Biochemist: What are the two sequences?

Structural biologist: The target is an arsenate reductase family protein from Myxococcia, possibly a single domain of it: MTVTLYQYPKCSTCRKAANWLEQQGIAYTSVHLVEATPEAPVLQDLWSRSGLPLKKLFNTAGQSYRAGNWKDRLASTSDDDALASLASDGMLIKRPLLDVGNTVLVGFREDAYRDALTS

The starting design is an 89-residue minibinder: SKEFRKEGRKRVEEQLKLLDSLPPKERRRARREARRRLRRLIRWYERILKKKPKKERKEAAKRYLEHLVNFIKNRAKREIRRVKKRLAQ

Folding the sequences together gives this model.
């Protein structure tokens, strides 16, 4: 099983997720969302495995979300164009994202991480 | 769509020259991986471009080409930093 954490190291929630994984002894690959922003087909696959509306992959608390007026634009933007926009600005991507193979977790919830990784 | 793929490959090859600063083994590996991901990304953009009304395709194609260039430029820079850090240890 390959575990991948998509994160922004300056984000406190991302640090909490990384610390939890390390405390559990869980090996994982780290992907820096800004320096190594996933391409649109990768984000499409992550989104599909999250089971969530695409809106949930947007960092709604961030400046990129506000500056791009995404609160108003999402309803009239195609999923394809929204995915392309997320891939063009890693600051726009909700973090952390945890890929555990069969599913993708959005944000950090310790109970959700435990359920997905330690059955 | 054939013109989009041709222009996309051309622009990405221009950006791959950033990798010329890497030692030969690392350069070959980085270029091979970048071209592999490029093929997938160009096909993805080509598919969504075809879904656009014809009137909108020229502007959308321009936007998607800019995304391609930024993607490969950023990936090349990341790979250079990774290799430099590893070789300094």
């Amino acid at each position: 099983m390959t575990v991948t954490l998509y994160q922004y190291p300056k984000c406190s929630t991302c640090r909490k997720a990384a610390n939890w994984l390390e405390q559990q002894g869980i090996a994982y690959t780290s992907v820096h969302l800004v320096e190594a922003t996933p391409e649109a087909p990768v984000l499409q696959d992550l989104w599909s495995r999250s089971g969530l509306p695409l809106k949930k992959l947007f960092n709604t608390a961030g400046q990129s979300y506000r500056a791009g007026n995404w609160k108003d634009r999402l309803a009239s933007t195609s999923d394809d164009d929204a995915l392309a926009s997320l891939a063009s600005d890693g600051m726009l991507i909700k973090r952390p994202l945890l890929d555990v193979g069969n599913t993708v977790l959005v944000g950090f919830r310790e109970d959700a991480y435990r359920d997905a990784l330690t059955s | 769509s054939k013109e989009f793929r041709k222009e996309g490959r051309k622009r990405v090859e221009e950006q791959l020259k950033l990798l010329d600063s890497l030692p030969p083994k690392e350069r070959r590996r980085a270029r091979r991986e970048a071209r592999r991901r490029l093929r997938r990304l160009i096909r993805w953009y080509e598919r969504i471009l075809k879904k656009k009304p014809k009137k909108e395709r020229k502007e959308a194609a321009k936007r998607y080409l800019e995304h391609l260039v930024n993607f490969i430029k950023n990936r090349a820079k990341r790979e250079i930093r990774r290799v430099k850090k590893r070789l300094a240890q």

All structures and binding effects here are computed, with no experimental measurements behind them.

Biochemist: And the site?

Structural biologist: It is an acidic surface on the target, spanning roughly Glu35 to Gln44 and Asp80 to Ser88. The binder faces it with its second and third helices. Each variant changes the binder and is compared with the template, the best design so far.

Biochemist: If Arg78 to Pro goes in, is the predicted complex more or less stable?

Structural biologist: More stable, so this becomes the template. On the third helix, Arg78 rests against target Ala36, whereas proline meets target Glu35. Binder Arg75 now lies against Ala36 and hydrogen-bonds to the backbone of target Ala36 and Thr37. Proline usually strains a helix, so the benefit may come through Arg75.

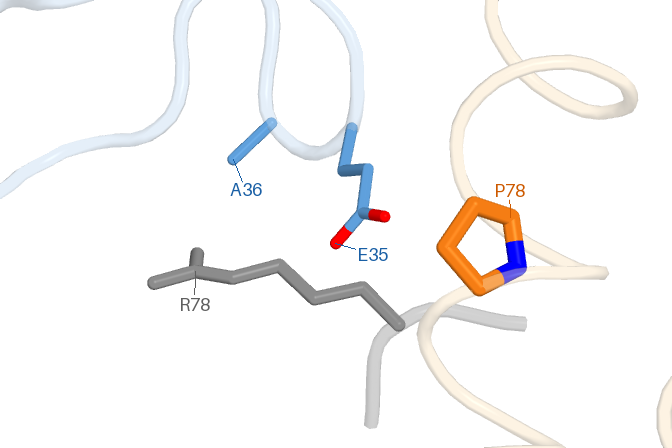
Arg78 to Pro near target Glu35 and Ala36, with the old side chain gray, the new one orange and target residues blue. These views use one predicted model apiece and draw its polar contacts as dashes; the description keeps to bonds found in a majority of the models.

Biochemist: Would Leu41 to Phe, Ile48 to Val, Lys51 to Tyr and Arg75 to Phe together be expected to bind weaker or stronger?

Structural biologist: Far weaker, most likely, with no reliable placement. In the template, Leu41 touches target Glu39 and Pro41, while Ile48 and Lys51 engage target Asp80. Losing the Lys51 salt bridge or Arg75's hydrogen bonds could matter, but the causes are inseparable.

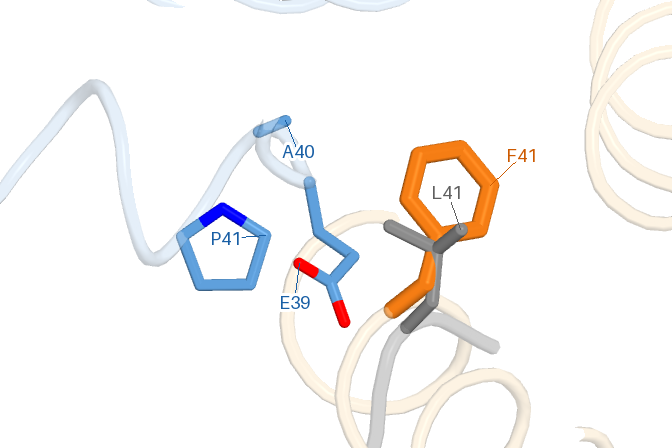
Leu41 to Phe, overlaid on the earlier pose, near target Glu39, Ala40 and Pro41.

Biochemist: Do Arg37 to Ser, Tyr64 to Glu, Phe71 to Asp and Asn74 to Lys leave the modelled target more firmly bound?

Structural biologist: No, far less firmly, and the pose is uncertain. Arg37 can no longer pair with target Glu39. Acids also replace Tyr64, which hydrogen-bonds to target Asp81, and Phe71, which leans on Glu39. Charge repulsion is plausible.

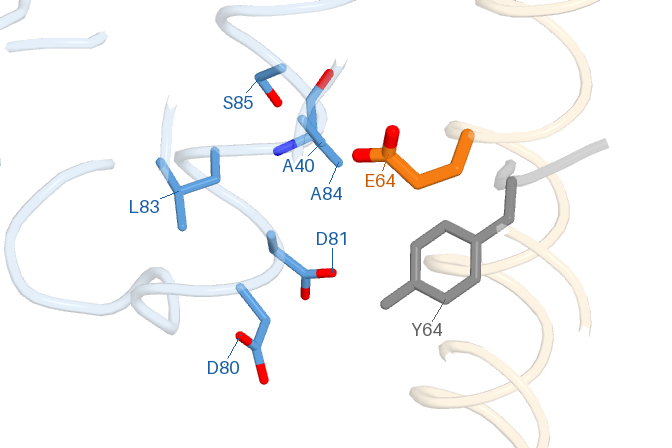
Tyr64 to Glu, overlaid on the earlier pose, near target Asp80, Asp81 and Ala84.

Biochemist: In the model, does Phe71 to Asn tighten or loosen the complex?

Structural biologist: It loosens it. The ring covers target Glu39, while the smaller amide only grazes Glu39 and Thr37. Binder Arg37 and Arg75 gain contacts with Glu39, apparently too little to compensate.

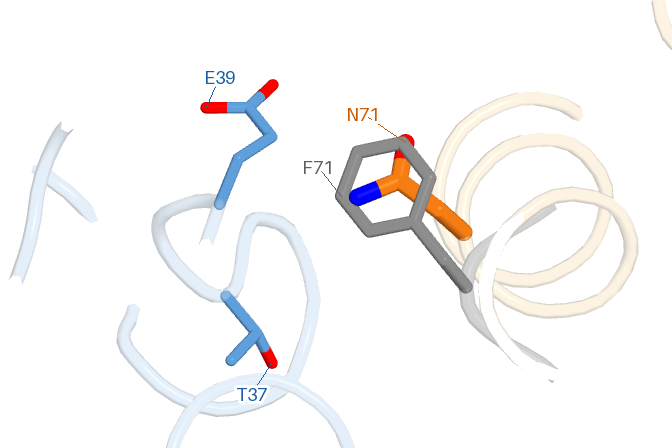
Phe71 to Asn beside target Thr37 and Glu39.

Biochemist: Sort Arg75 to Ala: stronger binder, weaker binder or no change?

Structural biologist: A weaker binder, by prediction. Alanine makes no lasting target contact, which suggests that arginine's reach and its hydrogen bonds to the backbone of target Ala36 and Thr37 help secure that loop.

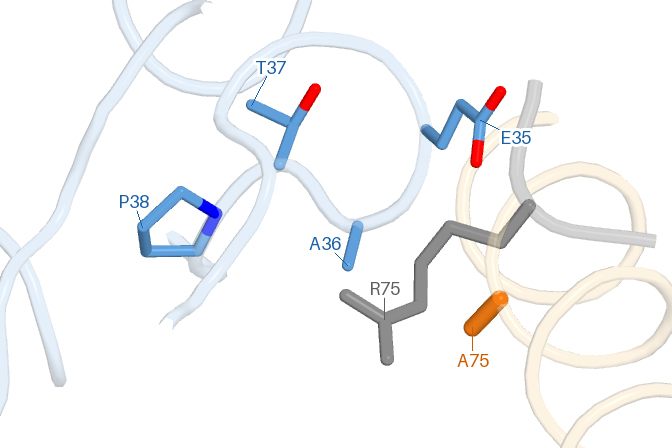
Arg75 to Ala near target Glu35, Ala36, Thr37 and Pro38.

Biochemist: With Arg37 to Asn, Trp44 to Leu, Arg63 to Asn and Arg75 to Val, is the computed complex more or less stable?

Structural biologist: Much less stable, without a dependable pose. Three arginines go, including those pairing with target Glu39 and Asp81. So does Trp44, which spans target Ala40, Pro41, Asp80 and Leu83 and hydrogen-bonds to target Gln44. Any of these could contribute.

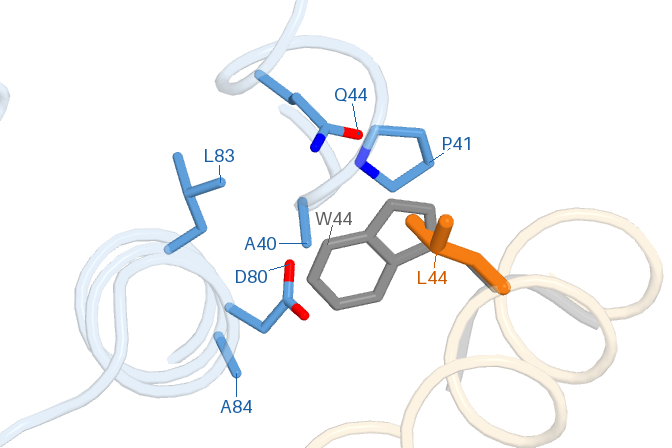
Trp44 to Leu, overlaid on the earlier pose, near target Pro41, Gln44, Asp80 and Leu83.

Biochemist: Would Lys52 to Arg, Tyr64 to His, Phe71 to Arg and Arg81 to Gln bind weaker or stronger?

Structural biologist: Far weaker, the model suggests, and it cannot settle the arrangement. Lys52 and Tyr64 normally engage target Asp81, Phe71 meets target Glu39, and Arg81 skims target Glu35. Arginines might seem suited to these acids, so the contacts offer no clear explanation.

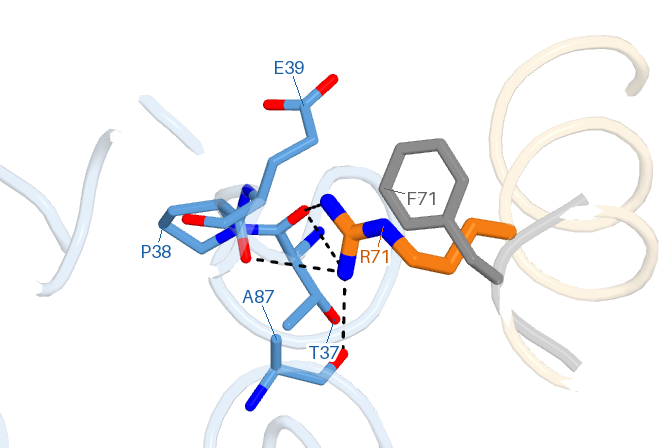
Phe71 to Arg near target Thr37, Glu39 and Ala87.

Biochemist: Do Lys6 to Arg, Arg40 to Lys, Leu41 to Gln and Phe71 to Asn hold the target more firmly?

Structural biologist: Yes, more firmly in the prediction, and all four enter the template. Gln41 keeps leucine's contacts with target Glu39 and Pro41, Lys40 brushes Pro41, and Arg6 has no steady contact. Arg37 and Arg75 again gain contacts with Glu39, although Arg63 loses target Asp81 and His67 loses target Ala84. Asn71 hurts alone, so its companions presumably offset or alter its effect.

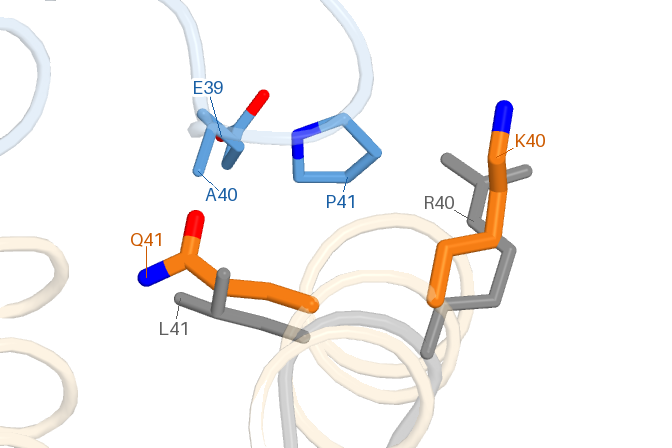
Leu41 to Gln and Arg40 to Lys beside target Glu39, Ala40 and Pro41.

Biochemist: Does Trp44 to Val tighten or loosen the modelled complex?

Structural biologist: It loosens it greatly, leaving no trustworthy pose. From the second helix, tryptophan reaches both stretches of the site. Valine is probably too small to bridge them, and its side chain cannot hydrogen-bond to target Gln44.

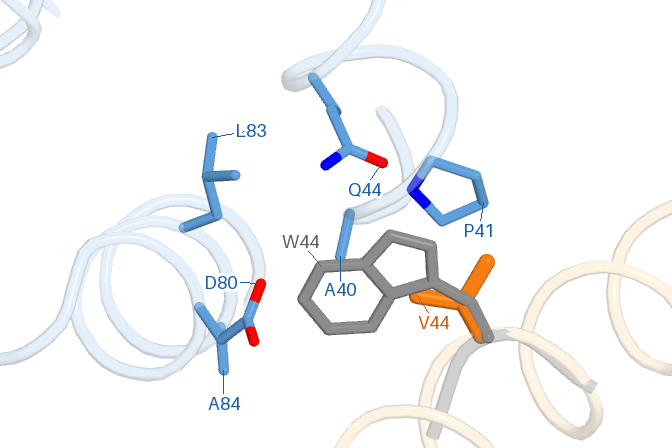
Trp44 to Val, overlaid on the earlier pose, near target Pro41, Gln44, Asp80 and Leu83.

Biochemist: Which bin for Lys40 to Glu, Trp44 to Asn, Asn71 to Lys and Arg81 to His: stronger, weaker or unchanged?

Structural biologist: Predicted much weaker, with uncertain placement. The large ring goes again, as does the template's salt bridge between Arg81 and target Glu35, and Glu40 adds negative charge. Losing tryptophan might suffice, but this variant cannot show that.

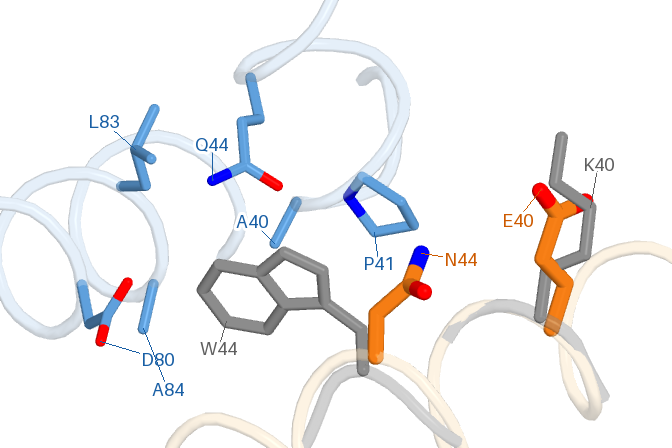
Trp44 to Asn and Lys40 to Glu, overlaid on the earlier pose, near target Ala40, Pro41 and Asp80.

Biochemist: If Asn71 to Asp goes in, is the complex more or less stable?

Structural biologist: Far less stable in the model, which finds no convincing fit. Asn71 lightly touches target Thr37 and Glu39. Aspartate is nearly the same size, so repulsion from Glu39 is a likely cause.

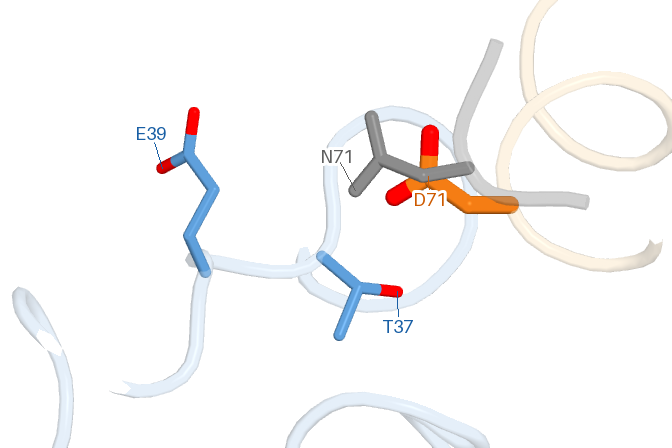
Asn71 to Asp beside target Thr37 and Glu39.

Biochemist: Would Gln41 to Arg be predicted to bind weaker or stronger?

Structural biologist: Much weaker, most likely, and the pose is unresolved. Glutamine fits against target Glu39 and Pro41. Despite the nearby acid, a long charged side chain may be hard to accommodate there.

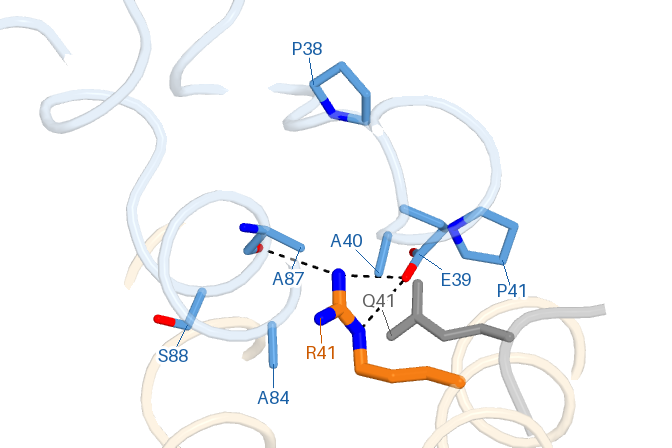
Gln41 to Arg near target Glu39, Pro41, Ala84 and Ala87.

Biochemist: Does Lys55 to Glu leave the target more firmly bound?

Structural biologist: Yes, according to the computation, and it joins the template. Neither side chain at this third-helix position steadily touches the target. Elsewhere, Arg63 regains target Asp81, His67 regains target Ala84, and Asn71 hydrogen-bonds to the backbone of target Thr37. The effect appears indirect, and its mechanism is unclear.

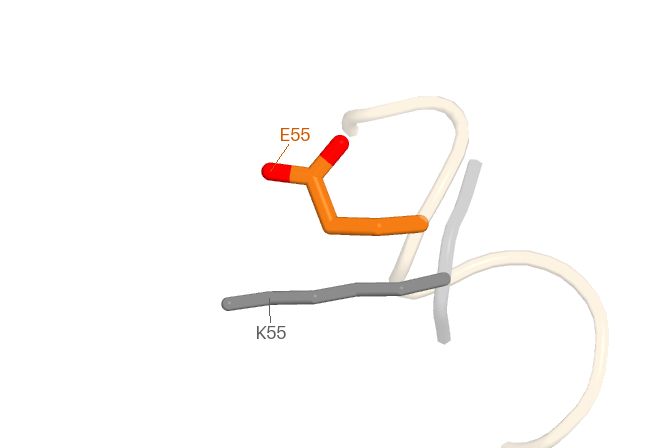
Lys55 to Glu, with no target residue close enough to draw.

Biochemist: Do Leu38 to Gln and Tyr64 to Phe tighten or loosen the modelled complex?

Structural biologist: They tighten it, and both are carried forward. Gln38 just reaches target Glu39. Phe64 lacks the hydroxyl that bonds to target Asp81 and only grazes target Ala84, but binder Tyr45 now hydrogen-bonds to Asp81. His67 adds target Ser85 and Asn74 bonds to the backbone of target Ser88, while Lys51 loses its bridge to target Asp80. Neither change can be credited alone.

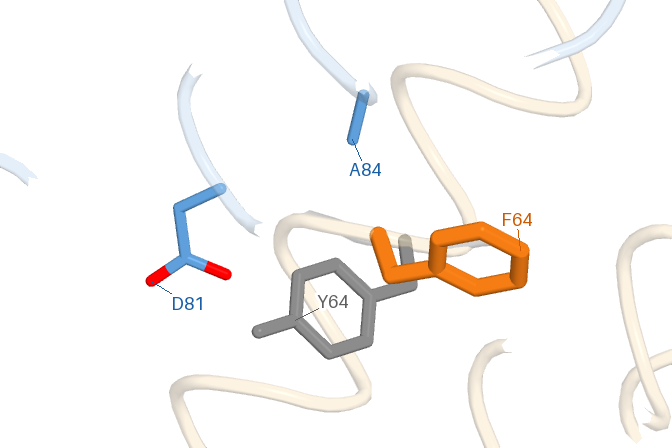
Tyr64 to Phe near target Asp81 and Ala84.

Biochemist: Sort Arg37 to Gln: stronger, weaker or no change?

Structural biologist: A far weaker binder in the prediction, lacking a credible pose. Arg37 lies along target Glu39 and forms a salt bridge with it. Neutral glutamine cannot form that bridge, so the charge probably matters.

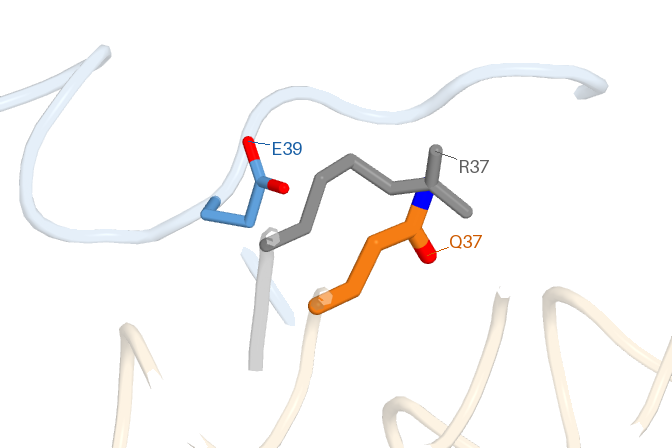
Arg37 to Gln beside target Glu39.

Biochemist: With Val12 to Leu, Gln41 to Met, Trp44 to Phe and Pro78 to Asn, is the computed complex more or less stable?

Structural biologist: Much less stable, with no clear docking. In the template, Gln41 hydrogen-bonds to the backbone of target Ala40, and Trp44 to target Gln44. Neither replacement side chain can donate those bonds. Pro78, against target Glu35, and the noncontacting Val12 also change, so blame remains uncertain.

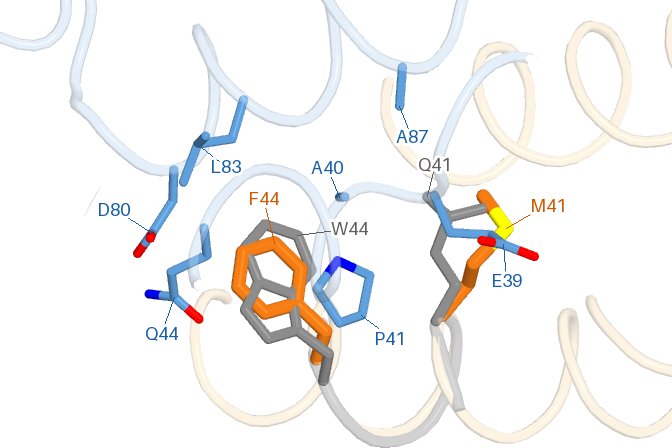
Trp44 to Phe and Gln41 to Met near target Ala40, Pro41, Gln44 and Leu83.

Biochemist: Would Gln41 to Lys bind weaker or stronger?

Structural biologist: Far weaker is the expectation, again without a reliable pose. Lysine replaces the amide that bonds to target Ala40. Since leucine is tolerated earlier and arginine is not, positive charge or length seems a better explanation than that bond alone.

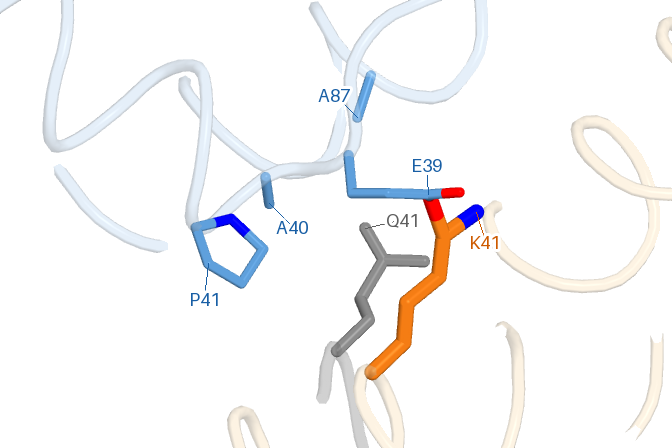
Gln41 to Lys near target Glu39, Ala40, Pro41 and Ala87.

Biochemist: Does Trp44 to Tyr leave the modelled target more firmly held?

Structural biologist: No, much less firmly. The binder shifts, and tyrosine touches only target Ala40 and Ala84, giving up Pro41, Gln44, Asp80 and Leu83. Arg37 and Gln41 lose target Glu39, though Lys40 pairs with it. Tryptophan's particular shape seems to set the alignment.

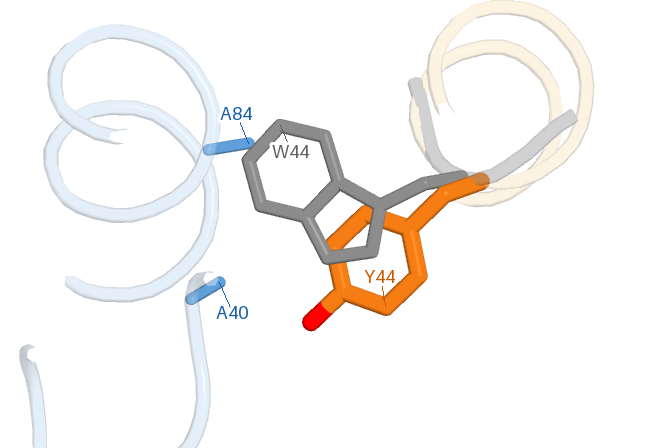
Trp44 to Tyr near target Ala40 and Ala84, with the old binder overlaid on the new pose.

Biochemist: In the model, does Arg82 to Leu tighten or loosen the complex?

Structural biologist: It loosens it greatly. Arg82, on the third helix, forms a salt bridge with target Glu35, whereas leucine keeps no steady contact. Even this peripheral charge pair appears important.

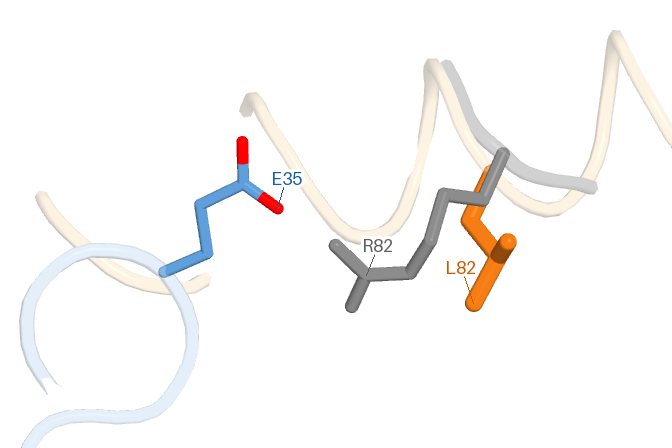
Arg82 to Leu near target Glu35.

Biochemist: Which design is best overall?

Structural biologist: The template carrying Lys6 to Arg, Leu38 to Gln, Arg40 to Lys, Leu41 to Gln, Lys55 to Glu, Tyr64 to Phe, Phe71 to Asn and Arg78 to Pro. Its predicted binding is far better than the start's, with a confidently modelled interface: SKEFRREGRKRVEEQLKLLDSLPPKERRRARREARRRQRKQIRWYERILKKKPKEERKEAAKRFLEHLVNNIKNRAKPEIRRVKKRLAQ

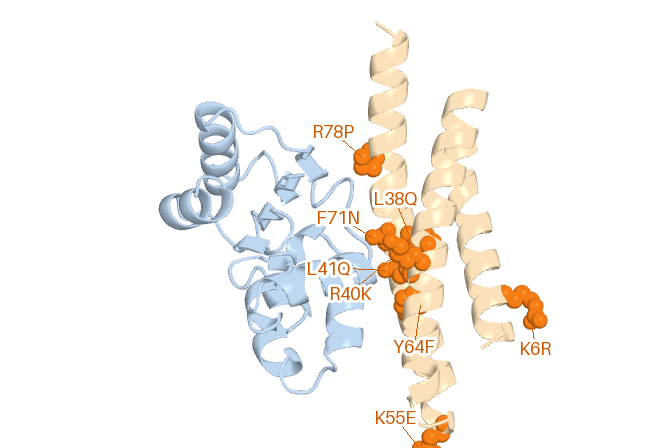
The final complex, with the target pale blue, the binder pale orange and side chains differing from the start as orange spheres.

Biochemist: So what does this target want from a binder?

Structural biologist: The predictions favor Trp44 bridging the site, with neutral Gln41 alongside it at target Ala40 and Pro41. They favor positive partners for the target's acids: Arg37 and Arg75 for Glu39, Arg81 and Arg82 for Glu35, and Lys52 for Asp81. Arg75 also holds the target loop's backbone, with Pro78 nearby. Polar Tyr45, His67, Asn71 and Asn74 supply further hydrogen bonds, and Ile48 rests on target Asp80.

They disfavor replacing Trp44, even with tyrosine, removing the charge at binder positions 37, 75 or 82, and placing an acid at 71. Positive charge needs careful placement too: despite the acidic surface, both lysine and arginine fare badly at binder position 41.